# Side-chain replacements in a minibinder against a head-to-tail stopper

The target is the head-to-tail stopper from Micrococcales.

Target sequence: MGSMRHRGGETVTLHPLIDGAEDAHGNPIEEWGPDVERKKCAIEPRVHEVDTELGRSAVIYGFNVYDTFDSPVAEKDEMTVRGVRCKVDGEIARWLNPFTGQPKGSVITLKRVDG

Starting binder sequence: GEEEIEAFKERMRERLPGLSPMMVAPFLDLAGELNREKRIVFLKMARERIRELIRKYERMLRRIKDEEARRMLRELIEMSREVLRLIEEALREQ

This is the structural model for those sequences.
Amino acid sequence: MGSMRHRGGETVTLHPLIDGAEDAHGNPIEEWGPDVERKKCAIEPRVHEVDTELGRSAVIYGFNVYDTFDSPVAEKDEMTVRGVRCKVDGEIARWLNPFTGQPKGSVITLKRVDG
Amino acid sequence: GEEEIEAFKERMRERLPGLSPMMVAPFLDLAGELNREKRIVFLKMARERIRELIRKYERMLRRIKDEEARRMLRELIEMSREVLRLIEEALREQ
Repeated sequence: MGSMRHRGGETVTLHPLIDGAEDAHGNPIEEWGPDVERKKCAIEPRVHEVDTELGRSAVIYGFNVYDTFDSPVAEKDEMTVRGVRCKVDGEIARWLNPFTGQPKGSVITLKRVDG
Repeated sequence: GEEEIEAFKERMRERLPGLSPMMVAPFLDLAGELNREKRIVFLKMARERIRELIRKYERMLRRIKDEEARRMLRELIEMSREVLRLIEEALREQ
């Protein structure tokens, strides 16, 4: 196993949503722009447990993707990670070096797309 | 001084509790920029955070039956143990 510092990283695919796309009648449609590869990302499996009061659990699957501070990924976009299509789940976190305040990266929280 | 170290501890108390194993790892890379006293403080606090995460993932693994979720949890535990190993190695070198 290599260093957790991810010198070799993984490539993931960004599927940008075309904002404001419409059909010929002006109806909103979902249209995806060209795929964008994001290289050298750190990938962390994400398992999120949602408990019920009676001890039942629902499990949400996905990934956290660690990209550059300037990552082009937006909250409406989708990504494919390790062959799994995912939606961005929430706001994209931009983080700073905790010791110096220098911009260091982004954390993109992803949830598998059902179906 | 003592006041500087206490301020650093407070900053780390605010930053470390929400971190996944993967977020701790880049902080290890950056810890080389700290003076020795701050580096030791950070490493000890990071060690405890990672131990807490491992315990959390192990508890989840005991409850969850879905094989895909279990595989992901095992990966998280392995990642966390590697980070812990790096922290412990760094502490020995101080």

All structures here are models, and every effect on binding is a prediction drawn from them, not a measurement.

## Leu30Ser

Leu30, in the binder's second helix, lies against Asn97, Phe99 and Lys104 of the target. Replacing it with serine is predicted to stabilize the complex, and this mutant becomes the parent sequence.

Ser30 still touches Phe99 and now forms a hydrogen bond to Asn97, while the binder's Phe27 also reaches Phe99. A small hydroxyl group probably suits the polar edge of this target loop better than a branched hydrocarbon does.

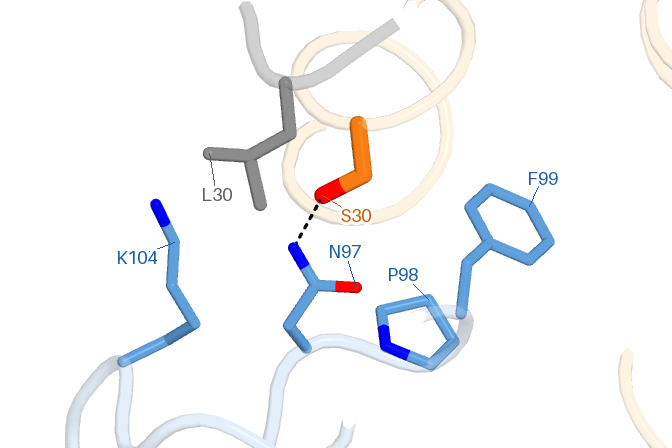
Leu30Ser beside Asn97, Pro98, Phe99 and Lys104, with the old side chain gray, the new one orange and target residues blue, as in all the close-ups. In every panel, a dashed line is a polar contact in that particular model; a bond that most other predictions lack is treated as absent in the text.

## Asp29Glu and Glu33His

Further along the same helix, Asp29 only grazes the target's Met4, and Glu33 rests on its Thr100. Together, Asp29Glu and Glu33His give a predicted gain, and both enter the parent sequence.

Glu29 touches the target's Ser3 and forms a salt bridge with its Lys104, while His33 keeps the Thr100 contact. The extra methylene of glutamate may be what brings the charge within reach, but the two replacements are not tested separately, so neither can take the credit.

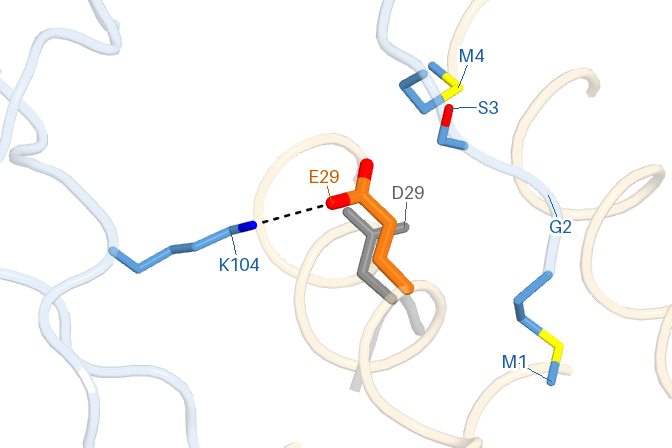
Asp29Glu with the target's Met1, Gly2, Ser3, Met4 and Lys104.

## Ser30Asp

This mutant returns to the binder's Ser30, the hydrogen-bond partner of the target's Asn97, and puts aspartate there. It is predicted to bind far worse, so serine stays.

The contacts look attractive: Asp30 keeps the hydrogen bond, touches the target's Phe99 and pairs with its Lys104. One plausible explanation is that stripping water from a carboxylate beside an aromatic ring costs more than the salt bridge repays, a penalty that neither leucine nor serine would face. The binder's fourth helix also loses contacts near the target's N-terminus.

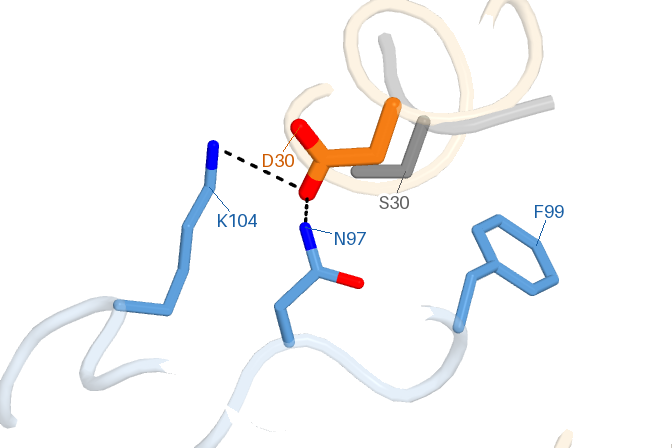
Ser30Asp with the target's Asn97, Phe99 and Lys104.

## Leu19Gly and Pro21Asn

Leu19, in the loop before the binder's second helix, leans on the target's Trp95. Pro21, at the start of that helix, hardly meets the target's Glu44. Changing them to glycine and asparagine brings a large predicted loss, and the pair is dropped.

Asn21 makes a backbone hydrogen bond to Glu44, but Gly19 no longer reaches Trp95. The binder shifts, giving up contacts with the target's Met4 and Val47 and finding others at its Arg56 and Ser57. Both replacements add backbone freedom, which may loosen this turn, though their shares are unknown.

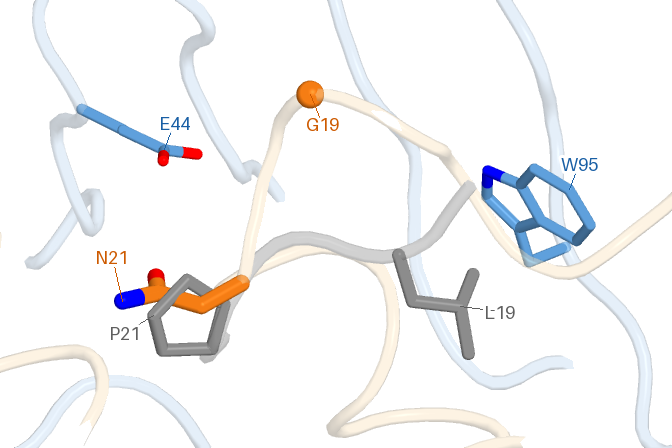
Pro21Asn and Leu19Gly with the target's Glu44 and Trp95.

## Pro26Gln

Pro26 sits within the binder's second helix, against Trp95 and Lys104 of the target. With glutamine here the binder is predicted to bind better, and the replacement is carried forward.

Gln26 keeps only the Trp95 contact, and small gains and losses elsewhere offer no clear explanation. The benefit may be internal: proline lacks the amide hydrogen needed for regular helical bonding, and glutamine restores it while still covering the tryptophan.

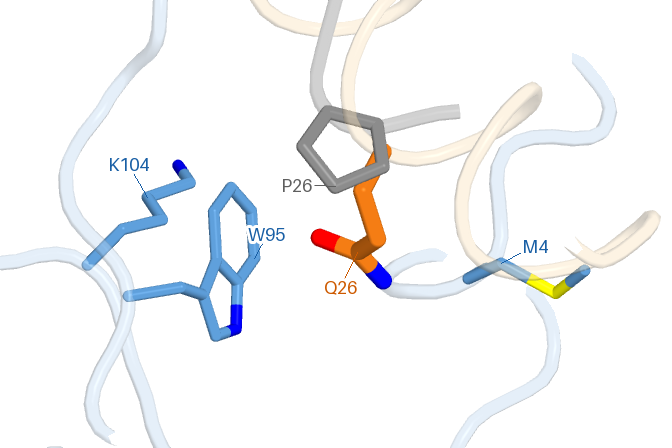
Pro26Gln with the target's Met4, Trp95 and Lys104.

## Leu76Phe

In the binder's fourth helix, Leu76 sits on the target's Pro45. Phenylalanine in its place is predicted to destabilize the complex severely, and the parent sequence keeps leucine.

Phe76 touches both Pro45 and the neighboring Glu44, but the binder moves and its Met22 loses the backbone hydrogen bond to Glu44. The rigid ring seems too bulky for this space, prying the binder away from an established anchor.

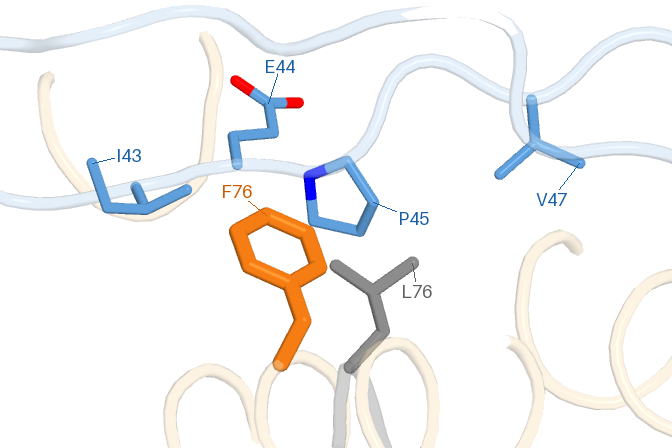
Leu76Phe with the target's Ile43, Glu44, Pro45 and Val47.

## Ala31Ile

Ala31, in the binder's second helix, has only a glancing contact with the target's Phe99. Changing it to isoleucine leaves predicted binding about the same, and the mutant is not kept.

Ile31 reaches the target's Met1. A chain terminus is often mobile, so extra hydrophobic contact there may be worth little.

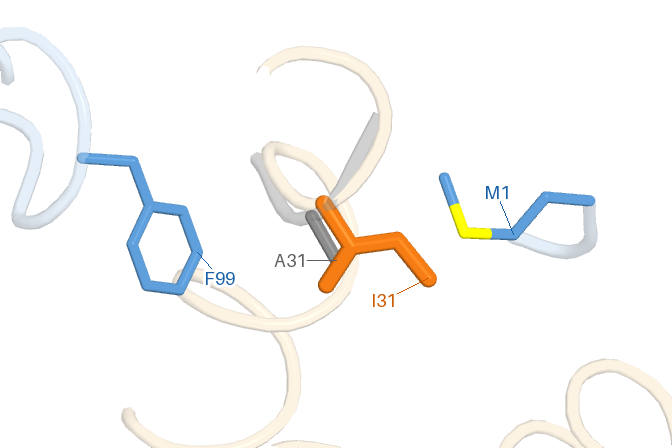
Ala31Ile with the target's Met1 and Phe99.

## Pro21Arg and Phe42Trp

The binder's Pro21, just brushing the target's Glu44, becomes arginine, and Phe42, which meets the target's Phe99 from the third helix, becomes tryptophan. The predicted loss is large, and neither is retained.

Trp42 still meets Phe99, while Arg21 forms no salt bridge with Glu44. The binder is displaced, and both its Ser20 and its Met22 backbone lose their hydrogen bonds to that glutamate. Both mutants that remove Pro21 shift and fare badly, suggesting that proline organizes the start of the helix, although each carries a second replacement.

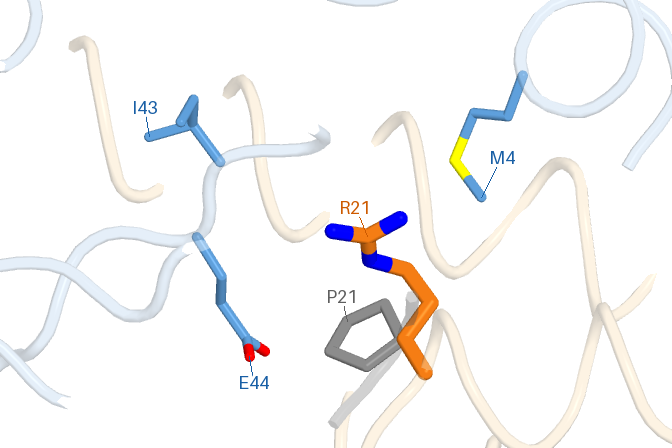
Pro21Arg with the target's Met4, Ile43 and Glu44.

## Phe42Ser

Here the binder's Phe42 changes alone, trading the ring that touches the target's Phe99 for serine. The predicted effect is essentially neutral, and the parent sequence is unchanged.

Ser42 has no lasting contact with the target, and the hydrogen bond from the binder's Ser30 to the target's Asn97 also goes. New contacts from the fourth helix to the target's N-terminal segment may compensate. Either way, the ring at position 42 appears dispensable for predicted binding.

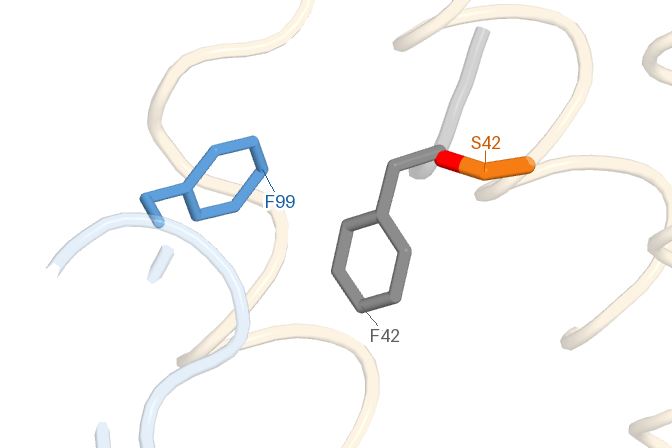
Phe42Ser with the target's Phe99.

## Met22Arg

Met22, near the start of the binder's second helix, touches the target's Met4, Ala42, Glu44 and Tyr66, and its backbone hydrogen-bonds to Glu44. Arginine here is predicted to destabilize the complex greatly, and it is set aside.

Arg22 keeps all of this except the Met4 contact, so the contacts alone hardly account for the result. It forms no salt bridge with Glu44, and the likely cost is a partly buried, unpaired positive charge near the target's Arg7.

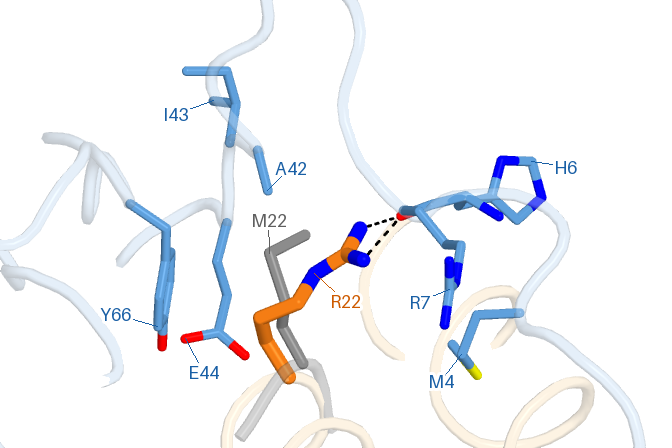
Met22Arg with the target's Met4, His6, Arg7, Ala42, Ile43, Glu44 and Tyr66.

## Ala25Ile

One helical turn on, the binder's Ala25 rests against the target's Met4. Isoleucine makes no appreciable difference to the prediction, so alanine remains.

Ile25 meets the same methionine. There is evidently room for a larger group, but apparently no pocket that rewards filling.

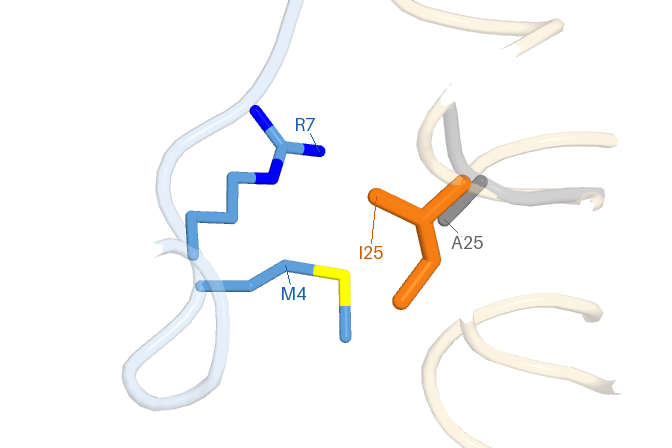
Ala25Ile with the target's Met4 and Arg7.

## Leu34Arg

Leu34, in the loop after the binder's second helix, is one of several side chains around the target's Phe99. The arginine mutant is predicted to bind about as well as the parent sequence and is not adopted.

Arg34 makes no persistent target contact, and the binder's Ala31 now touches Phe99. At this peripheral position the charge can presumably stay in water, while neighbors cover the ring.

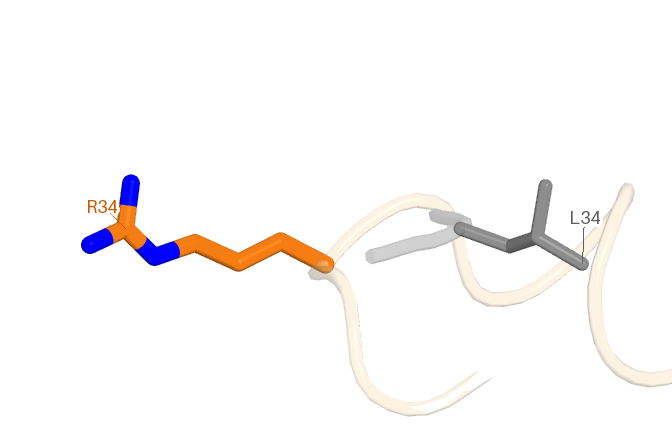
Leu34Arg, with the old binder laid onto the new pose and no target residue near enough to draw.

## Ala7Ile and Met79Arg

Ala7, in the binder's first helix, makes no steady contact with the target, whereas Met79, in the fourth, lies on the target's Glu44. With isoleucine and arginine in their places, the binder is predicted to bind much worse, and both are discarded.

Ile7 remains off the interface. Arg79 hydrogen-bonds to the backbone of the target's Ile43, but brings its charge close to the target's Arg82. That repulsion is the more obvious suspect, though an effect of Ile7 on the fold cannot be excluded.

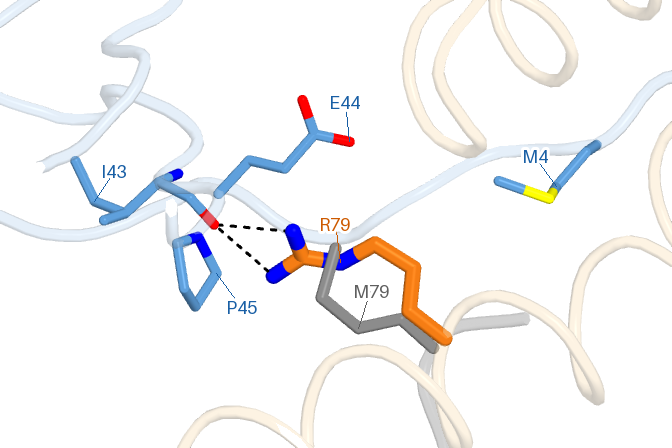
Met79Arg with the target's Met4, Ile43, Glu44 and Pro45.

## Met22Gln and Glu68Asp

The binder's Met22, lodged among the target's Met4, Ala42, Glu44 and Tyr66, now becomes glutamine. Glu68, in the fourth helix, which touches and hydrogen-bonds to the target's Tyr61, becomes aspartate. Predicted binding is virtually unchanged, and the parent sequence stands.

Asp68 exchanges Tyr61 for a salt bridge with the target's Arg112. Gln22 loses Met4 and keeps the rest, just as arginine does. Unless the two replacements offset each other, this points to charge as the trouble with Arg22, more than the missing contact.

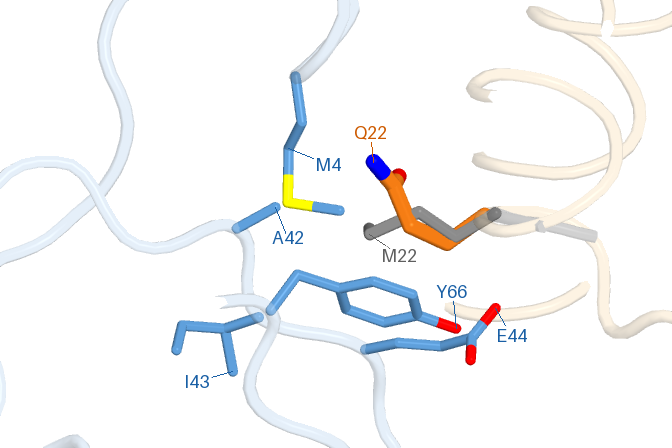
Met22Gln with the target's Met4, Ala42, Ile43, Glu44 and Tyr66.

## Met22Tyr and Phe27Trp

Tyrosine now takes the place of the binder's Met22, with its contacts from the target's Met4 to Tyr66, and tryptophan replaces Phe27, which lies on the target's Pro98. This pair is predicted to stabilize the complex and joins the parent sequence.

Tyr22 sits against the target's Ala42 and Tyr66 and preserves the backbone hydrogen bond to its Glu44, while Trp27 stays on Pro98. No new partners appear, so the gain may come from broader, uncharged surfaces fitting existing ones; aromatic rings often stack well on tyrosine and proline. Which replacement matters more is unresolved.

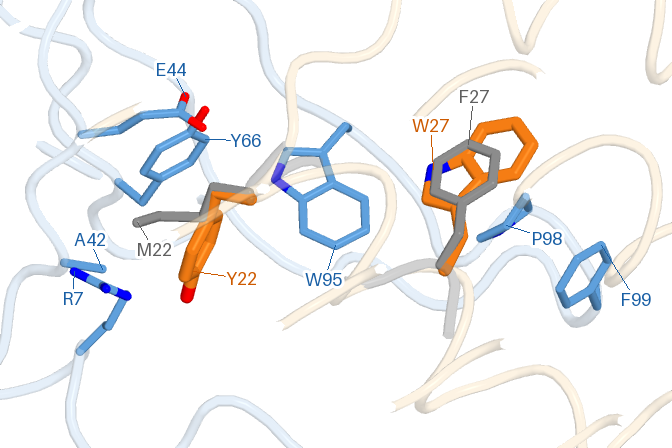
Met22Tyr and Phe27Trp with the target's Arg7, Ala42, Glu44, Tyr66, Trp95, Pro98 and Phe99.

## Leu34Ala and Leu73His

The binder's Leu34 touches the target's Phe99, and Leu73, in the fourth helix, covers its Val47. Changing them to alanine and histidine gives a predicted loss, and both leucines stay.

Each new residue keeps its partner, but the binder's Leu76 slips off the target's Pro45. Since position 34 tolerates arginine, suspicion falls on the polar histidine against a hydrophobic valine, although this mutant does not isolate it.

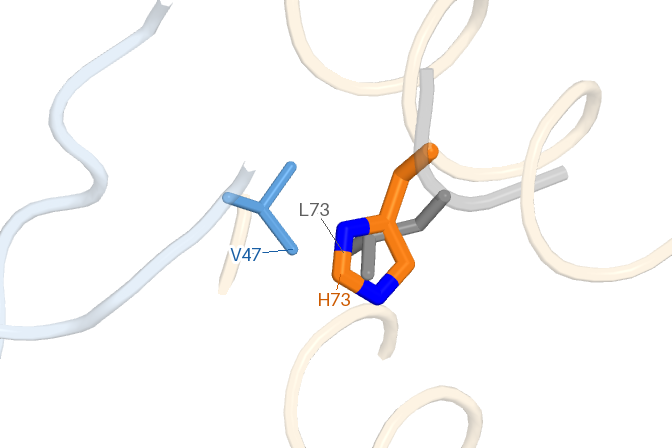
Leu73His with the target's Val47.

## Asp66Ile

Asp66, in the loop before the binder's fourth helix, scarcely reaches the target's Tyr61. Isoleucine yields neither a predicted gain nor a loss to speak of, and is not taken up.

Ile66 does settle against Tyr61, but at this probably exposed edge the added contact seems to count for little.

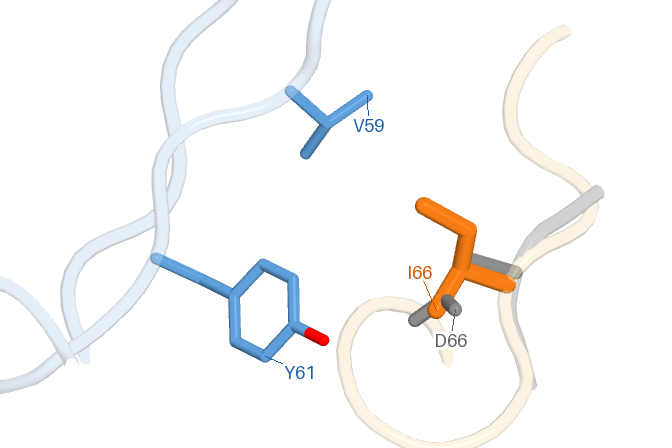
Asp66Ile with the target's Val59 and Tyr61.

## The resulting design

The best design is the Met22Tyr and Phe27Trp mutant, which also carries Pro26Gln, Asp29Glu, Leu30Ser and Glu33His, all in the second helix. It is predicted to bind far better than the starting design, with a confidently modeled interface, although the Glu29 salt bridge is not among its final contacts.

Final binder sequence: GEEEIEAFKERMRERLPGLSPYMVAQWLESAGHLNREKRIVFLKMARERIRELIRKYERMLRRIKDEEARRMLRELIEMSREVLRLIEEALREQ

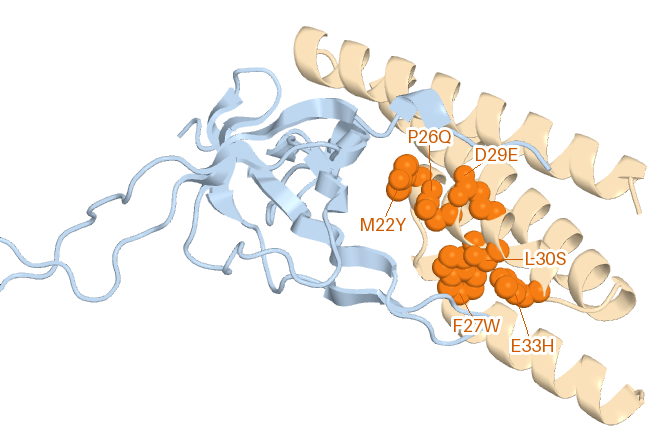
The whole final complex, with the target pale blue, the binder pale orange and the side chains that differ from the start as orange spheres.

## What this target wants from a binder

The predictions favor a second helix with uncharged side chains along the target's Tyr66 and its Trp95 to Phe99 stretch: aromatics at binder positions 22 and 27, supported only as a pair, glutamine in place of proline at 26, and a small, neutral hydrogen-bond partner for the target's Asn97 at 30. They also favor preserving the turn from Leu19 to Pro21, where the binder's Ser20 and the backbone of residue 22 hold the target's Glu44.

On the fourth helix, the models favor moderately sized aliphatic residues, with Met72, Leu73, Leu76 and Met79 covering the target's strand from Glu44 to Val47. Salt bridges flank this patch, from the binder's Arg63 to the target's Glu49 and from the binder's Glu75 to the target's Arg7 and Arg82, though neither residue is varied.

The predictions argue against arginine at binder position 22, aspartate at 30 and a bulky ring at 76, and less certainly against arginine at 79, histidine at 73 or removing Pro21. Extra hydrophobic bulk at 25, 31 or 66 brings no predicted benefit, and positions 34 and 42 can each give up their contact with the target's Phe99 at little predicted cost.